The target is a DNA-binding XRE family transcriptional regulator from Bacteroidota.

Target sequence: MTKEELKNKIGKRIVELRTQKGWNQSDLARACGKDRQAMEKLENGKVNPTLYTLQEVASALEISLSELINF

Starting minibinder sequence: SNAASRNIPPKAVRNLLAFFKVELENLQEAGKDPGKRAAVEAEARTQIRTLQEVAGDAPDVQALIERTRALIRELY

This is the structural model for those sequences.
């Protein structure tokens, strides 16, 4: 898996999971303590998340880190 | 051991390692700047702790943790 594919897959995974929770992008950004622009870049595959960021997103979505990245 | 790996799906472990590998490369590059060494060390220690909490028993994860500790030692 390339770095670009990894970024795209995590972005799509995050959108899928927050949508299942009934959240828009701003809802997730608020829950993570991130501004909307930072969340937009993450969801659209524009950045490689740190492991710390992945853990913050998983916590906000109320799932484990392993569940978040199980794609 | 296999007992530790049964609690974490294989795809999740592989993806965790892929994310960590990218982060390690970024930390290595940033650590070339003397002005960033303290921040790089702090970030590297945080990520080691995160990996230990999530998948610390997996041999491949332990190997990457040790590489990250070596990076920290080389900063100074």
């Amino acid at each position: 898996m390339t770095k670009e594919e990894l970024k795209n897959k995590i972005g799509k995974r995050i959108v899928e999971l927050r949508t299942q929770k009934g959240w828009n992008q701003s809802d997730l950004a608020r829950a993570c303590g991130k501004d909307r622009q930072a969340m937009e870049k993450l969801e659209n595959g524009k950045v490689n998340p740190t492991l710390y960021t992945l853990q913050e997103v998983a916590s906000a979505l109320e799932i484990s880190l392993s569940e978040l990245i199980n794609f | 051991s296999n007992a530790a790996s049964r609690n974490i799906p294989p795809k999740a472990v592989r993806n965790l390692l892929a994310f960590f590998k990218v982060e390690l490369e970024n930390l290595q590059e940033a650590g070339k700047d003397p002005g960033k060494r303290a921040a790089v060390e702090a970030e590297a220690r945080t990520q080691i702790r995160t990996l230990q909490e999530v998948a610390g028993d997996a041999p491949d994860v332990q190997a990457l943790i040790e590489r990250t500790r070596a990076l920290i030692r080389e900063l100074y």

Every gain, loss and unchanged result here, like every structure, is computed rather than measured.

## Design 1: K11R

We begin with K11R in the binder's first helix, which is predicted to leave binding about the same. Arginine rests against the target's Phe71 just as lysine does, so one long, positive side chain seems able to replace the other. The binder's Arg14 also gains a hydrogen bond to the backbone of Phe71, without evident benefit. The starting sequence remains the current lead.

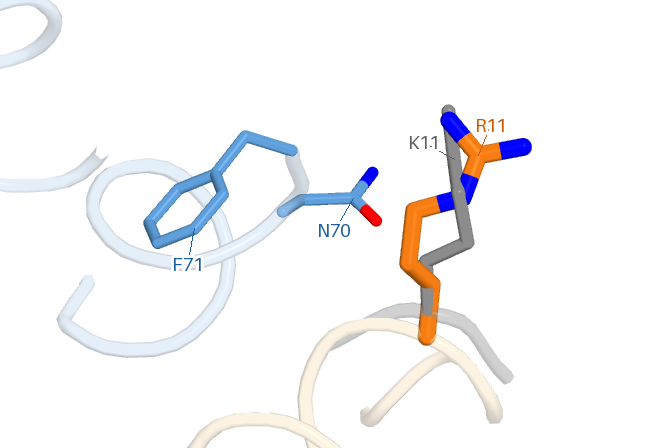
K11R beside the target's Asn70 and Phe71, with the old side chain in gray, the new one in orange and target residues in blue. The close-ups each come from a single predicted structure, whose polar contacts are dashed; the text counts only contacts that most of the models share.

## Design 2: E25W

Further along that helix, E25W is expected to neither help nor hurt. The binder's Glu25 forms a salt bridge with the target's Lys3, whereas tryptophan finds no lasting partner. The bridge may be dispensable, although the binder's Arg14 again bonds to the target's Phe71 backbone and could mask a loss. We keep the glutamate.

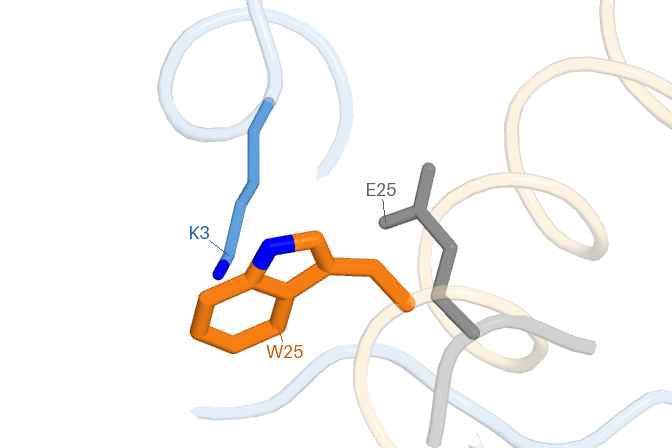
E25W, shown with the target's Lys3.

## Design 3: P9I and L51K

Now we have two changes, P9I and L51K, and predicted binding holds about level. In the binder's opening loop, isoleucine gives up proline's contact with the target's Asn70. In the second helix, the binder's Leu51 lies against the target's own Leu51, which lysine only grazes. Meanwhile, the binder's Asn15 picks up the target's Ile69. Neither change is carried forward.

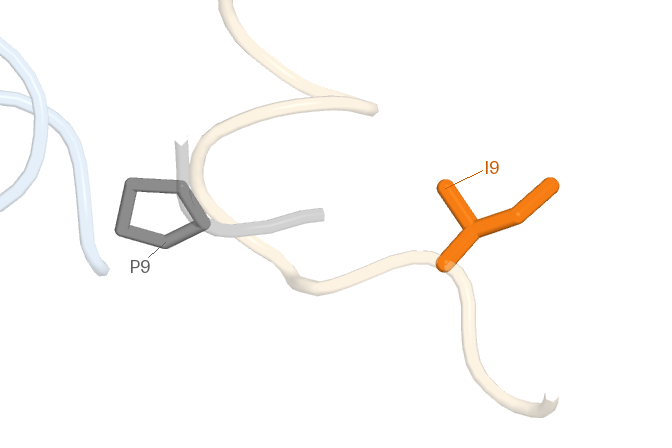
P9I, with the old binder laid onto the new pose and no target residue near enough to draw.

## Design 4: K11W

Back at binder position 11, K11W is predicted to weaken binding. Lysine leans on the target's Phe71, but with tryptophan the complex cannot be modelled reliably. Since arginine is tolerated, the site may prefer a flexible, charged side chain to a bulky ring, though we have no new contacts to confirm that.

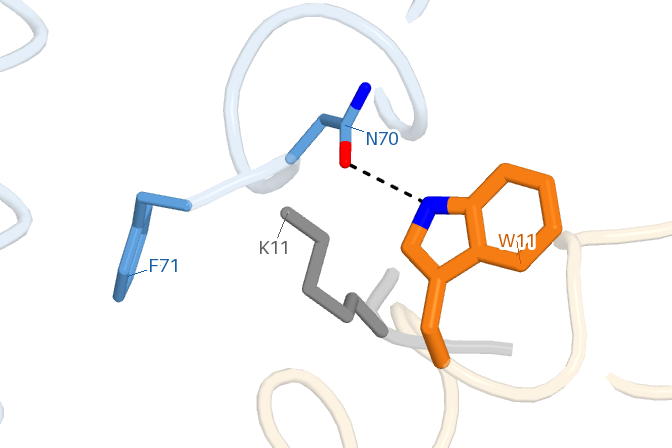
K11W near the target's Asn70 and Phe71.

## Design 5: P9L and F19M

With P9L and F19M together, the binder is predicted to bind far more weakly. In the current lead, Pro9 touches the target's Asn70, while Phe19, on the first helix, sits among the target's Leu6, Ile10, Pro49, Leu54, Ile69 and Phe71. The new design has no dependable placement. Flexible methionine plausibly fills that hydrophobic pocket less well than an aromatic ring, but we cannot separate the two changes.

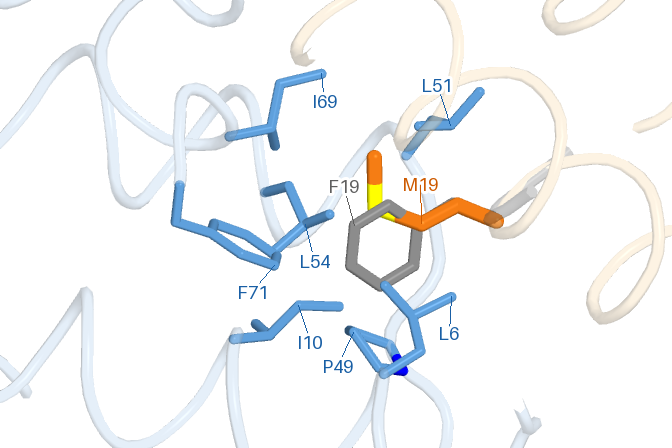
F19M amid the target's Leu6, Ile10, Pro49, Leu51, Leu54, Ile69 and Phe71.

## Design 6: K11R and E23D

Pairing K11R with E23D makes little difference to predicted binding. This time the binder's Arg11 hydrogen bonds to the target's Asn70, replacing lysine's contact with Phe71. On the same helix, the binder's Glu23 reaches the target's Thr50, while the shorter aspartate merely brushes Thr50 and Asn48. These effects may cancel, or both may be small. The current lead stands.

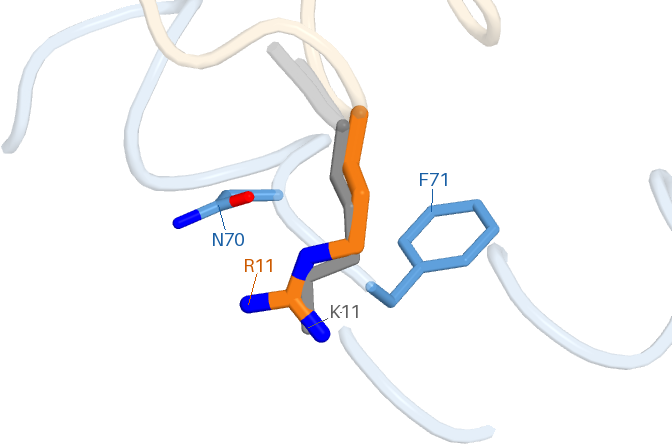
K11R in this paired design, with the target's Asn70 and Phe71.

## Design 7: N15F

Next comes N15F, in the first helix, and it is expected to hurt. The binder's Asn15 touches the target's Phe71 and hydrogen bonds to the backbone of Ile69 and Phe71. Phenylalanine reaches the target's Leu6, Ile10, Leu54, Ile69 and Phe71, but its ring cannot make those bonds. The binder's Phe19 also loses the target's Phe71, and the binder's Val22 loses the target's Asn48. Apparently, extra hydrophobic contact does not repay the missing bonds and disturbed neighbors.

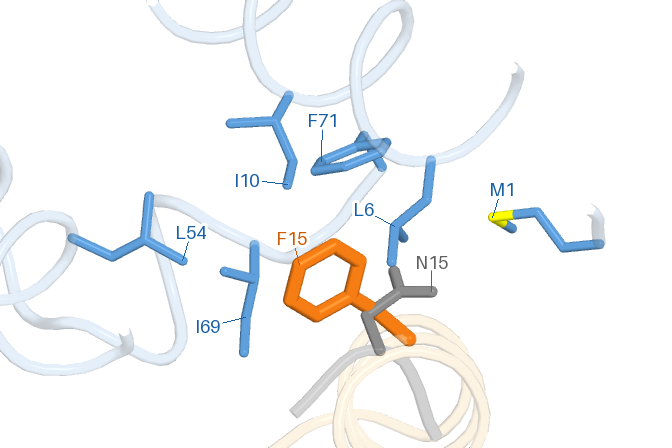
N15F among the target's Met1, Leu6, Ile10, Leu54, Ile69 and Phe71.

## Design 8: L16Q and Q47M

L16Q and Q47M, one in each helix, are predicted to weaken binding greatly. Beforehand, the binder's Leu16 nestles against the target's Leu51 and Ile69, and its Gln47 just skims the target's Thr50 and Leu51. Afterward, the binder's position is too uncertain to read contacts. A polar amide between hydrophobic side chains is a likely cost, but this pair does not isolate it.

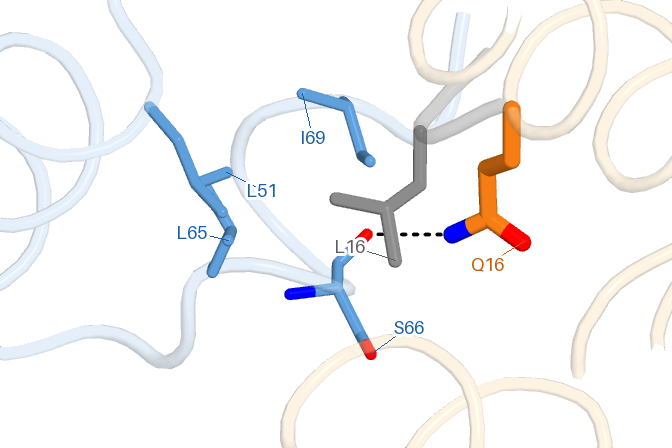
L16Q with the target's Leu51, Leu65, Ser66 and Ile69.

## Design 9: A12I

Early in the first helix, A12I is expected to be roughly neutral. Isoleucine meets the same target residues as alanine: Ser66, Ile69 and Asn70. The binder's Lys11 adds a hydrogen bond to that Asn70, and its Asn15 adds contact with Ile69. There seems to be room for bulk but no reward, so alanine stays.

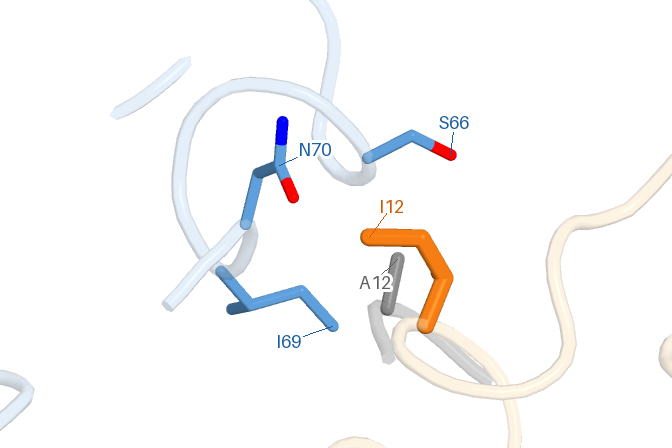
A12I next to the target's Ser66, Ile69 and Asn70.

## Design 10: A18S

A18S leaves predicted binding essentially unchanged. The binder's Ala18, midway along the first helix, sits against the target's Leu6, which the more polar serine hardly touches. That small contact probably contributes little, and the change is not kept.

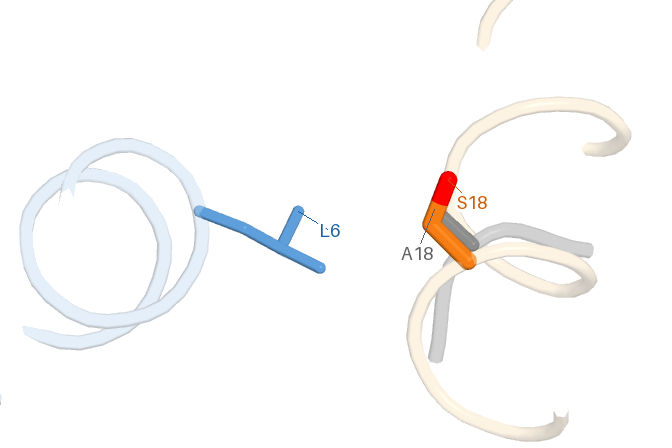
A18S alongside the target's Leu6.

## Design 11: T50I

In the second helix, T50I is predicted to strengthen binding greatly. The binder's Thr50 contacts only the target's Leu51, whereas isoleucine spans Leu51, Tyr52 and Gln55. Trading a hydroxyl for more hydrocarbon likely suits the leucine and aromatic ring on this surface. The binder's Gln47 now settles against the target's Leu51 and bonds to its backbone, and the binder's Asn15 gains contact with the target's Ile69. This becomes the current lead.

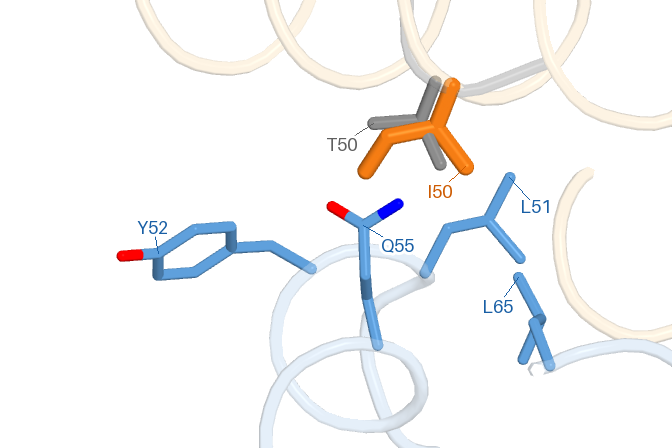
T50I with the target's Leu51, Tyr52, Gln55 and Leu65.

## Design 12: Q47M and E53Y

Adding Q47M and E53Y to that same helix is expected to hurt. Methionine loses glutamine's hydrogen bond to the target's Leu51 and scarcely reaches that residue. Tyrosine finds no stable contact, where glutamate had a faint one with the target's Gln55.

The first helix's contacts change too: the binder's Leu16 trades the target's Leu51 for Leu65, its Phe19 trades the target's Leu6 and Ile10 for Leu51, and its Lys11 gains the target's Phe71. Either change could be responsible, and we keep neither.

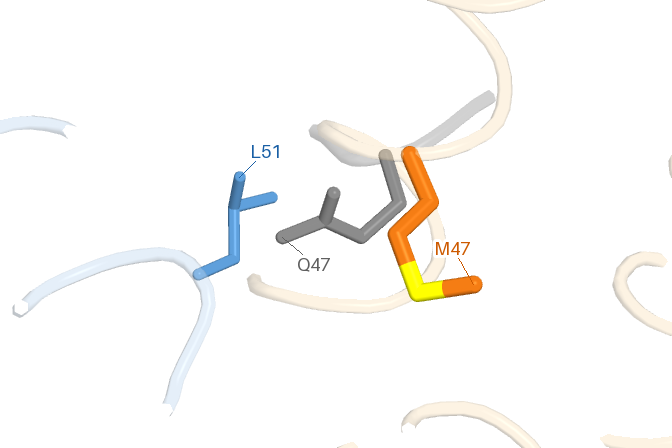
Q47M by the target's Leu51, with the old binder laid onto the new pose.

## Design 13: V22D

With V22D in its first helix, the binder is predicted to bind more weakly. Valine rests on the target's Lys3 and Asn48. Aspartate keeps touching Lys3, forms a salt bridge with it and hydrogen bonds to Asn48. The binder's Lys11 and Asn15 also gain the target's Phe71 and Leu6, respectively. The contacts therefore don't explain the result; perhaps stripping water from the carboxylate costs more than its new bonds return.

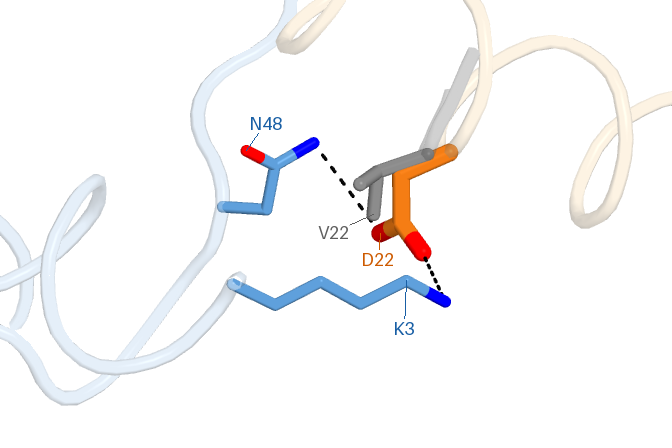
V22D beside the target's Lys3 and Asn48.

## Design 14: V13L and Q47L

Together, V13L and Q47L are expected to help. Binder position 13, in the first helix, has no persistent target contact before or after. At position 47, leucine stays against the target's Leu51 but gives up the backbone hydrogen bond. Elsewhere, contact with the target's Ile69 passes from the binder's Asn15 to its Ala12, and the binder's Phe19 gains the target's Leu51 while losing a backbone hydrogen bond to the target's Asn48.

Leucine against leucine is a plausible hydrophobic match, though neither change is tested alone. Both join T50I in the current lead.

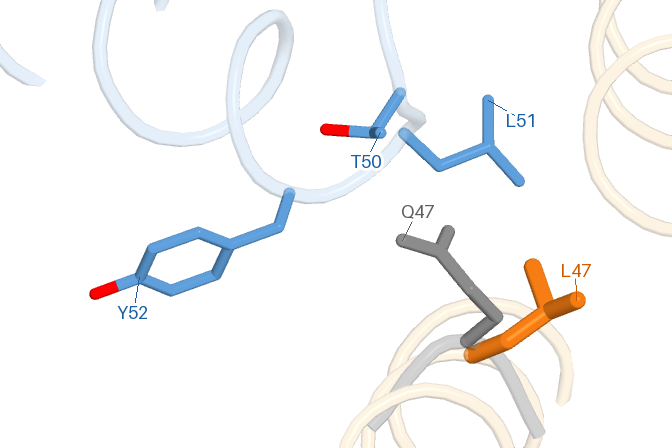
Q47L with the target's Thr50, Leu51 and Tyr52.

## Design 15: F20G

F20G, in the first helix, is predicted to strengthen binding. The binder's Phe20 lies against the target's Leu51 in the starting design, but has no steady partner in the current lead. Glycine makes only glancing contact with that leucine, and the binder's Asn15 regains the target's Ile69. These contacts explain little, and glycine usually destabilizes helices, but removing an idle ring may let its neighbors fit better. We carry F20G forward.

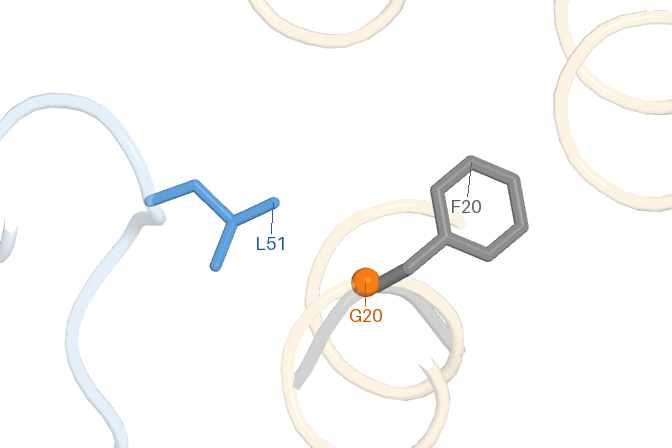
F20G near the target's Leu51.

## Design 16: V54L

In the second helix, V54L is predicted to make no real difference to binding. The longer leucine rests on the target's Leu65, which valine only grazes, but the binder's Asn15 loses its packing against the target's Ile69. One may offset the other, and the current lead keeps valine.

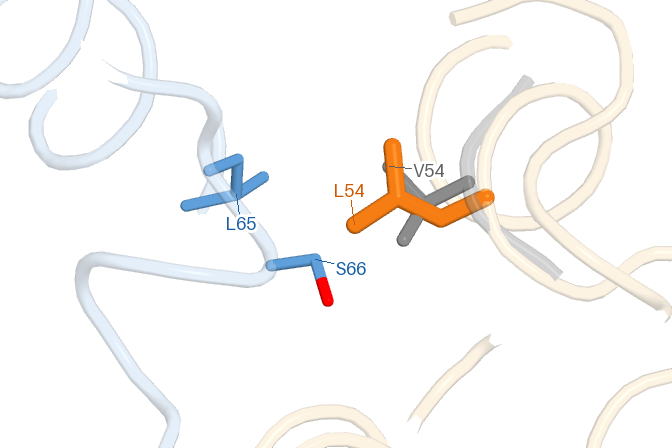
V54L beside the target's Leu65 and Ser66.

## What this target wants

The best design overall is design 15, which carries V13L, F20G, Q47L and T50I and is predicted to bind far more tightly than the start.

Final sequence: SNAASRNIPPKALRNLLAFGKVELENLQEAGKDPGKRAAVEAEARTLIRILQEVAGDAPDVQALIERTRALIRELY

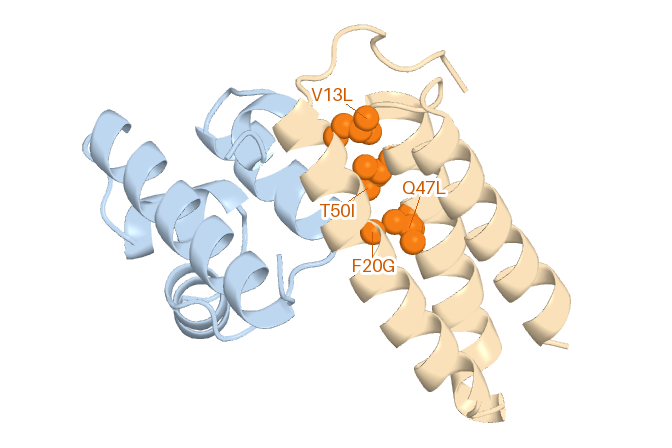
The whole final complex, with the target in pale blue, the binder in pale orange and side chains that differ from the start as orange spheres.

The predictions favor a hydrophobic core shared by both binder helices. On the first, that means aromatic Phe19 in the pocket formed by the target's Leu6, Ile10, Pro49, Leu51, Leu54, Ile69 and Phe71, with the binder's nonpolar Leu16 alongside. On the second, the clearest preference is Ile50, covering the target's Leu51, Tyr52 and Gln55. Leucine at binder position 47 is favored together with Leu13, and in that setting glycine is preferred to phenylalanine at position 20.

Around this core, the predictions favor the binder's Asn15, whose amide bonds to the target's backbone at Ile69 and Phe71, and its uncharged Val22. Binder positions 12, 18, 25 and 54 tolerate the changes tried, as does position 11 with arginine. The things to avoid are tryptophan at 11, phenylalanine at 15 and aspartate at 22, and probably, on the evidence of paired changes only, glutamine at 16 and methionine at 19 or 47.